The starting design is a 93-residue minibinder that rests its third and fourth helices against a helical surface of the target, a two-component sensor kinase/response regulator from Enterobacteriaceae (possibly a single domain of it).

Target sequence: MLQMLLDFLPEVRNKVEEQLVGENPEGLVDLIHKLHGSCGYSGVPRMKNLCQLIEQQLRSGTKEEDLEPELLELLDEMDNVGREASKILG

Starting design: GDEEILAVYDRIYEQADPERRAAVVAARQAVEEIFKDPRAKREFVKQFNRYMGRIAAGQASGNYDDEDRARDARVFVGLAELHLLKLRLRLAQ

Predicted starting complex, target first:
Amino acid sequence: MLQMLLDFLPEVRNKVEEQLVGENPEGLVDLIHKLHGSCGYSGVPRMKNLCQLIEQQLRSGTKEEDLEPELLELLDEMDNVGREASKILG
Amino acid sequence: GDEEILAVYDRIYEQADPERRAAVVAARQAVEEIFKDPRAKREFVKQFNRYMGRIAAGQASGNYDDEDRARDARVFVGLAELHLLKLRLRLAQ
């Protein structure tokens, strides 16, 4: 479960970074939704809550370009999860 | 205004662990460069103010702790870095 989440994070990171620099990639909302589902059984409550917040904002009409702080926060949390996973797995 | 925003970065510096202070100085300098370009400034200030509003709502909830403060500091550093990067990319075109 945790390893499957970790294997997914690079794909999410790449799309978030593309969005942050203004490339406006397709499928960001769908990818965040998938990440949210993966968090549900992986013991990562902060990432789960952040995914829920981002998805709710996007589905309520907030543009991806207006969620820069939240996307930066998600990148930071992916780093935190990677570090915490290293402690558990190592 | 501008001075209020820079004061936020000054407070982040004061509260930062010593090993993080160089990044905060660079972020404050990035904000000063962003402020020299009216388009970059407008775009940065929009995101800055929106996130400050979210922080204020979190503080009103009564559960804003040192971990939240540290996270928000990292977000503000990243926001400054992002908008400087965007500015430099635009000017290089």

Binder helix 3 faces the largely acidic target stretch from E65 to E73. Helix 4 crosses target P69, L72, E73 and D76 and extends toward target E68, L20 and V21. All structures and binding outcomes here are computed predictions, not measurements. Each variant is compared with the parent sequence, the best design up to that point, and substitutions always refer to the binder.

## Variant 1: L85→F + K86→R

On helix 4, L85 grazes target V21, while K86 hydrogen-bonds to the backbone of target L20 and forms a salt bridge with target E68. With these substitutions, affinity will probably decrease, so the parent sequence stays. F85 still only grazes target V21, and R86 reproduces the lysine's contacts. Binder H83 stops packing against target E68, suggesting that the larger side chains may disturb their neighbours.

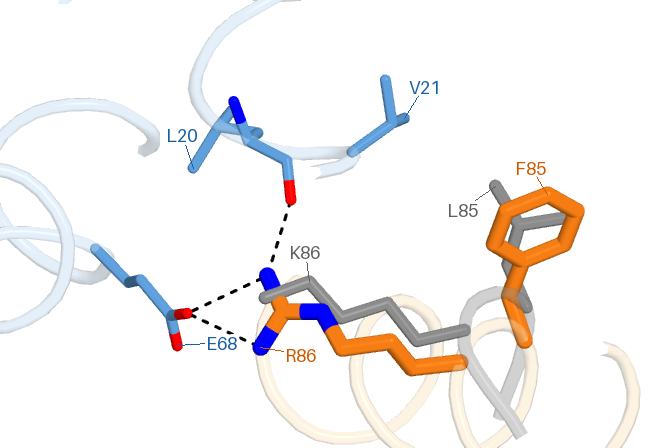
L85→F and K86→R near target L20, V21 and E68, with old side chains in gray, new ones in orange and target residues in blue. Dashes in these pictures mark polar contacts in a single prediction; the text counts only contacts that most of the models share.

## Variant 2: L79→I + L82→S

Both leucines lie on helix 4, L79 against target L72 and L82 against target L20 and E68. The pair is expected to weaken binding greatly and is discarded. I79 still meets target L72. S82 hydrogen-bonds to target E68 and the L20 backbone, while binder K86 loses its own bond to that backbone. The new polar contacts probably cannot replace the leucine's nonpolar packing, although I79 may contribute to the loss.

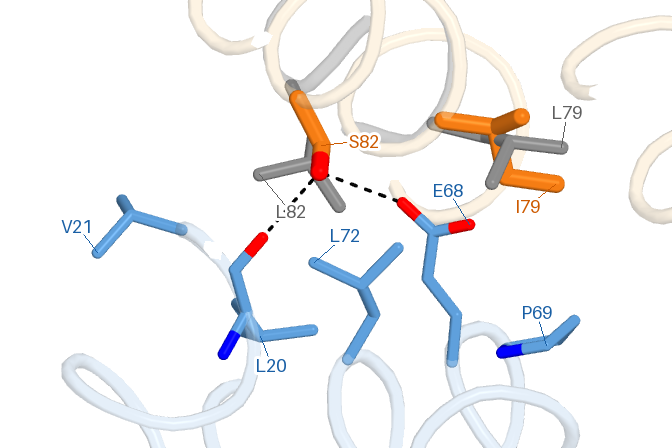
L79→I and L82→S with target L20, V21, E68, P69 and L72.

## Variant 3: Y9→F + A70→K

Neither Y9 on helix 1 nor A70 on helix 4 has a steady target contact. The variant is predicted to bind more strongly and becomes the parent sequence. F9 and K70 also stay clear of the target, so contacts do not explain the gain. Added positive charge near an acidic surface, or an effect on the binder's fold, could be responsible.

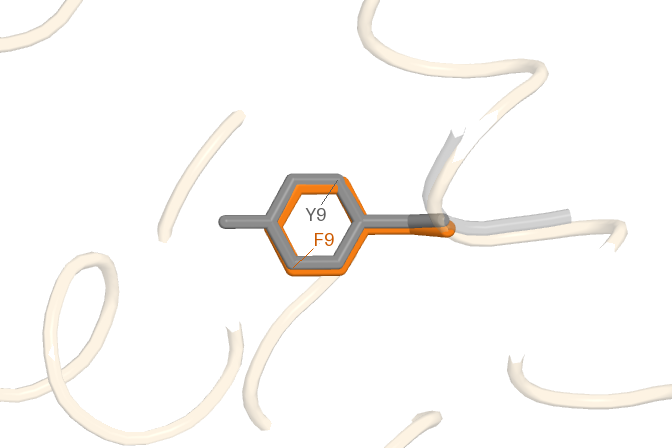
Y9→F, with no target residue close enough to be drawn.

## Variant 4: A26→E + G78→R

A26 on helix 2 is away from the interface, and G78 on helix 4 lies at the limit of contact with target L72. Modelled binding is worse than that of the parent sequence, which is retained. E26 makes no steady contact, while R78 packs against target L72 and pairs with target D79. However, binder R50 loses its packing with target L67, and binder V75 with target P69. A long side chain in place of glycine may push the surfaces out of register.

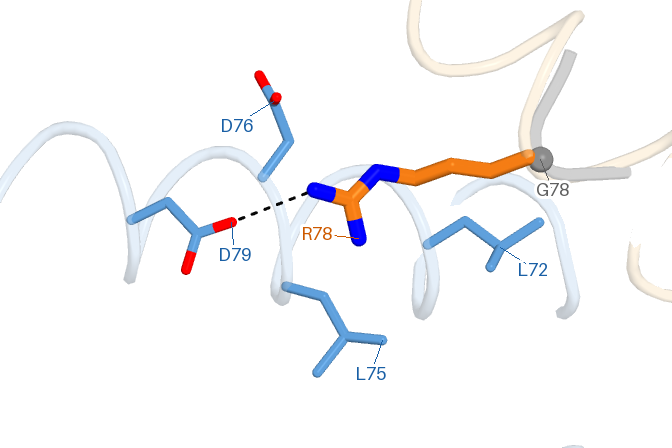
G78→R with target L72, L75, D76 and D79.

## Variant 5: K46→M + D68→E

K46 on helix 3 forms a salt bridge with target D66, and binder D68 on helix 4 has no steady partner. With both substitutions in place, the target is predicted to be engaged less well, and neither is kept. M46 only brushes target D66, and binder E68 makes no steady contact. The salt bridge is gone, but this pair cannot show whether that causes the decline.

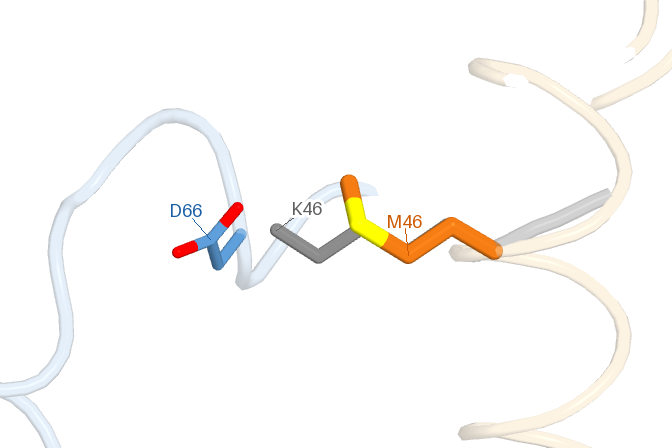
K46→M beside target D66.

## Variant 6: V75→S

V75 on helix 4 packs against target P69 and E73. Introducing serine should make binding much weaker, so valine stays. The variant cannot be placed reliably on the target, leaving no new contacts to interpret. Serine is smaller and polar, and a close nonpolar fit at this central position is probably needed to seat the helix.

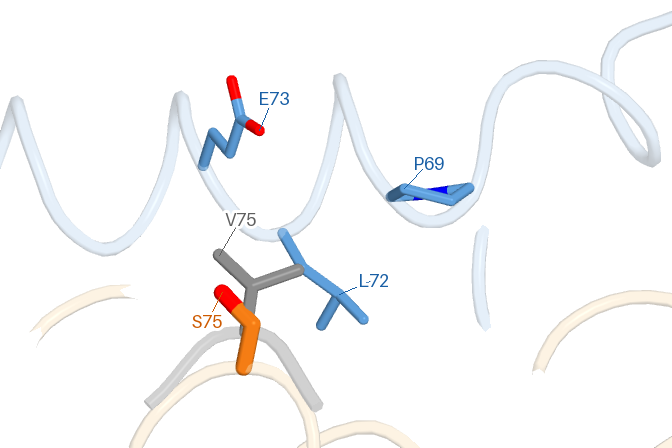
V75→S with target P69, L72 and E73.

## Variant 7: R74→M + K86→S

These helix 4 residues both form salt bridges, R74 with target D76 and K86 with target E68; K86 also bonds to the backbone of target L20. Affinity will probably fall sharply, and the parent sequence stands. M74 makes only marginal contact with target D76, and S86 has no steady partner. Losing charge pairing at both ends of the interface is the likely cost, though the two shares cannot be separated.

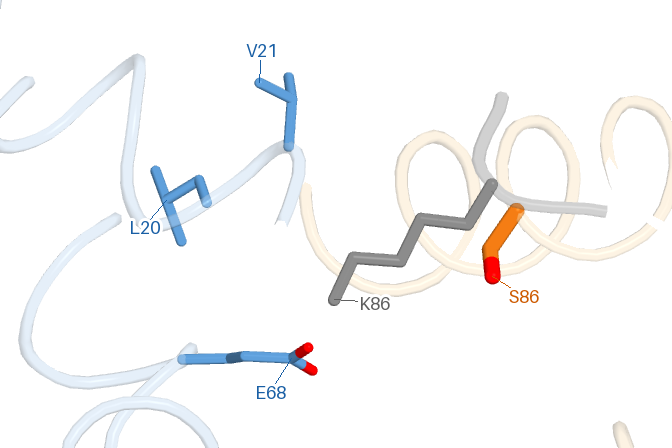
K86→S with target L20, V21 and E68.

## Variant 8: R50→I + L82→V

R50 on helix 3 bonds to the backbone of target D66, packs against target L67 and pairs with target E70. L82 covers target L20 and E68. The expectation is that these substitutions greatly weaken binding, and they are dropped. I50 has no steady contact, and V82 reaches only target L20. Binder K86 gains packing with target V21, while binder Q47 loses it with target D66. Both replacements are probably too short, and isoleucine also lacks arginine's charge and hydrogen-bond donors.

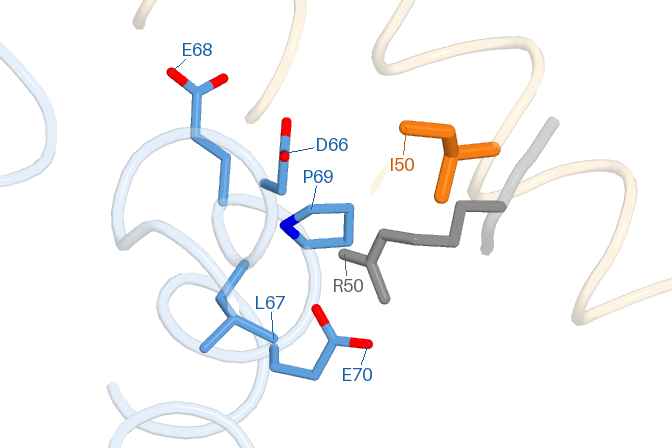
R50→I facing target D66 through E70.

## Variant 9: R39→Q

R39 sits on helix 3 without a steady target contact. The variant is predicted to bind about as strongly as the parent sequence and is not adopted. Q39 likewise touches nothing, suggesting that this charge is too remote to matter much.

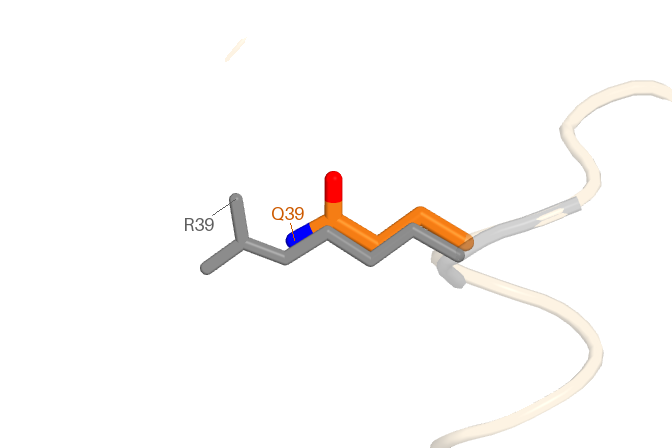
R39→Q, with no target residue near enough to appear.

## Variant 10: Y51→L + K86→R

Y51 on helix 3 packs against target P69, and K86 engages target E68 and the L20 backbone. Computed binding is on par with that of the parent sequence, which remains in place. Both new residues preserve these contacts. Nearby, binder L82 and L85 gain packing with target V21, binder Q47 loses some of its packing, and binder R50 shifts its packing from target L67 to D66. These small changes may cancel out.

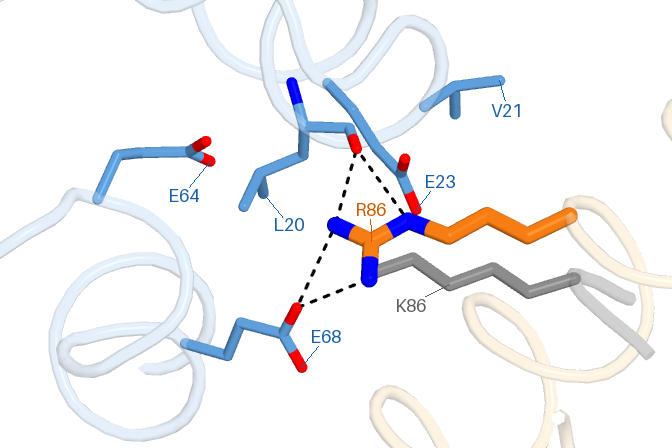
K86→R with target L20, V21, E23, E64 and E68.

## Variant 11: R54→N

R54 on helix 3 lies against target E70 and forms salt bridges with both target E70 and E73. With asparagine in place, the target is predicted to be engaged far less well, so arginine is retained. N54 scarcely reaches target E70, and binder R50 loses its packing with target L67. A new salt bridge from binder D68 to target R46 does not compensate. This single substitution suggests that the glutamate pair needs a long, positively charged partner.

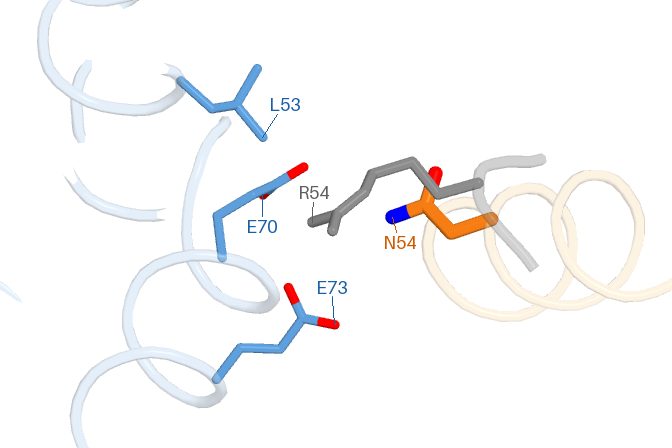
R54→N with target L53, E70 and E73.

## Variant 12: L85→F + L89→R

Near the end of helix 4, L85 grazes target V21 and L89 has no steady contact. Adding these substitutions should make binding tighter, and both enter the parent sequence. F85 now packs against target V21, and R89 hydrogen-bonds to its backbone, which plausibly secures this edge of the interface. F85 made no such gain in variant 1, so its benefit may depend on its neighbours.

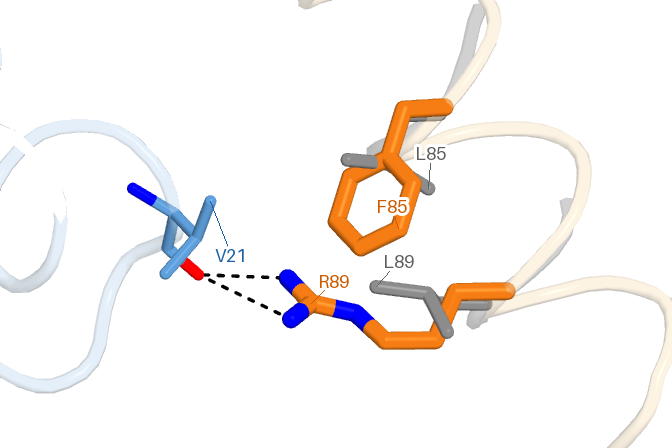
L85→F and L89→R around target V21.

## Variant 13: V75→W + R89→S

V75 rests on target P69 and E73, and R89 bonds to the backbone of target V21. With this pair, affinity will probably decrease greatly, and the parent sequence is kept. The modelled complex has no dependable arrangement. Tryptophan may be too bulky for the space that valine fills, and serine is probably too short to replace arginine's bond. Together with variant 6, this suggests a narrow tolerance at position 75.

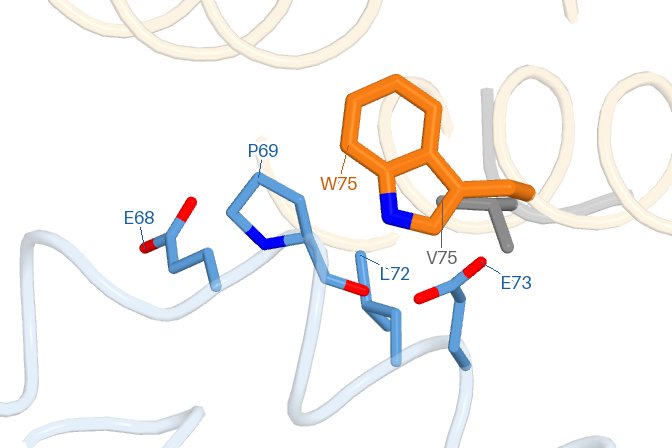
V75→W with target E68, P69, L72 and E73.

## Variant 14: Q47→A

Q47 on helix 3 hydrogen-bonds to the backbone of target E65 and packs against target D66, E68 and P69. Alanine is expected to weaken binding and is not carried forward. A47 retains only the contact with target P69, and binder R74 ends up near the similarly charged target R83. Glutamine's reach and neutral amide seem well suited to this acidic stretch.

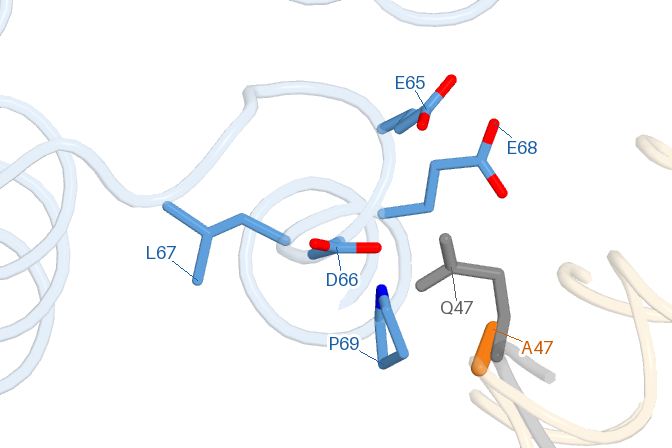
Q47→A facing target E65 through P69.

## Variant 15: G78→W + K86→N

G78 lies just within reach of target L72. K86 pairs with target E68, bonds to the backbone of target L20 and packs against target V21. The variant is predicted to bind much less strongly and is set aside. W78 packs against target L72 and D76, but N86 only skims target L20. As in variant 7, a short neutral residue forfeits the lysine's contacts, a likely cause of the decline. Bulk at position 78 may add to it.

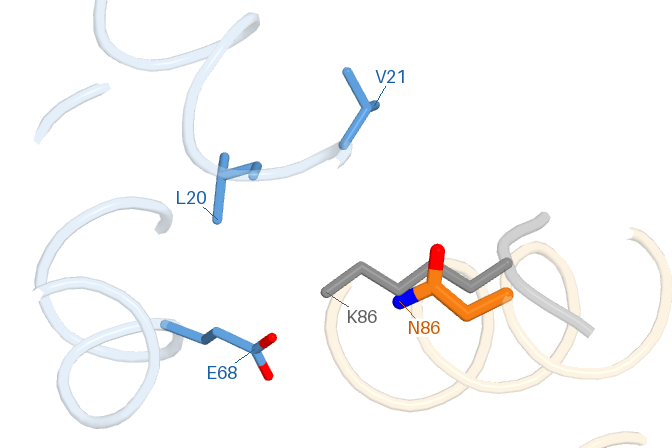
K86→N with target L20, V21 and E68.

## Variant 16: Q47→E + R74→I

Q47 contacts target E65, D66, E68 and P69, while R74 packs against and pairs with target D76. Predicted binding is worse than that of the parent sequence, which stays. E47 keeps its packing and bonds to the backbone of target E68, but brings negative charge close to target D66 and E68. I74 touches target D76 without a salt bridge. Both substitutions probably worsen the charge match.

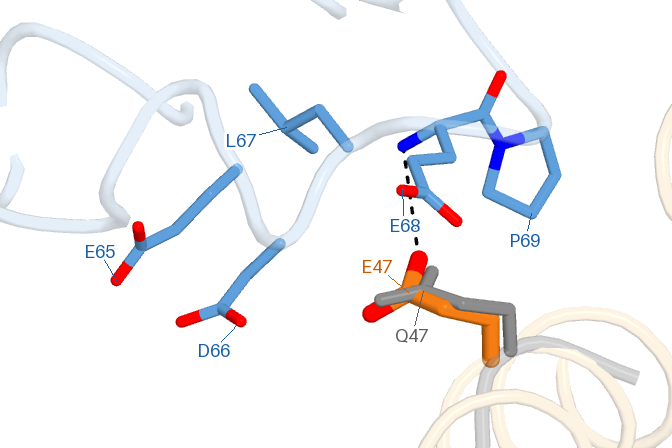
Q47→E facing target E65 through P69.

## Variant 17: K46→I

K46 forms a salt bridge with target D66. With isoleucine in place, the target is expected to be engaged about as well, and the parent sequence is unchanged. I46 has no steady contact, so the salt bridge appears dispensable. Its loss is therefore unlikely to explain variant 5 on its own.

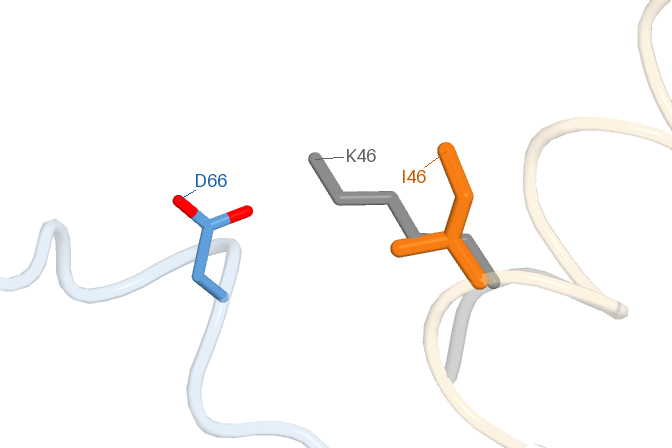
K46→I beside target D66.

## Variant 18: Y51→H

Y51 packs against target P69. Introducing histidine should make binding tighter, and the substitution is adopted. H51 keeps the proline contact, and binder R54 now packs there too. Binder R71 gains packing with target R46 but loses its salt bridge with target E73, and binder D72 approaches that same glutamate. The smaller ring may let helix 3 settle closer, but these mixed changes do not clearly explain the gain.

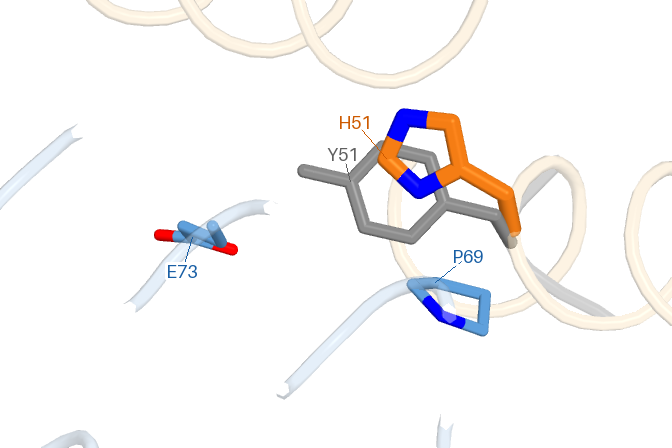
Y51→H with target P69 and E73.

## The resulting design

Variant 18 is the best design overall. It carries Y9→F + Y51→H + A70→K + L85→F + L89→R, has a confidently modelled interface, and is predicted to bind far better than the starting design.

Final sequence: GDEEILAVFDRIYEQADPERRAAVVAARQAVEEIFKDPRAKREFVKQFNRHMGRIAAGQASGNYDDEDRKRDARVFVGLAELHLFKLRRRLAQ

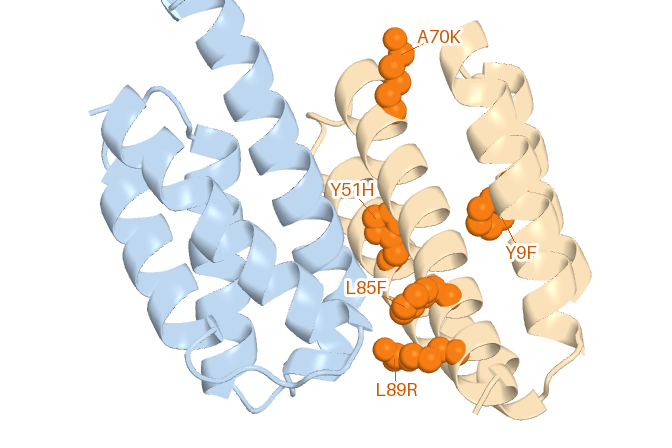
The final complex, with the target in pale blue, the binder in pale orange and side chains that differ from the start as orange spheres.

The predictions favor long, positively charged side chains facing the target's acidic residues. The clearest case is binder R54 against target E70 and E73. Paired substitutions also support R50 against target E70, R74 against target D76, and a basic residue at 86 against target E68 and the L20 backbone. The charges at binder positions 39 and 46 appear optional.

Among these charges, the predictions favor closely fitted packing: valine at 75 on target P69 and E73, leucines at 79 and 82 on target L72 and L20, histidine at 51 on target P69, and neutral glutamine at 47. F85 and R89 together extend the interface over target V21. They disfavor short or neutral replacements for the main basic residues, a polar or bulky residue at 75, and shorter side chains at 47 and 82. On evidence from paired substitutions alone, an acid at 47 and large residues at 78 are also best avoided.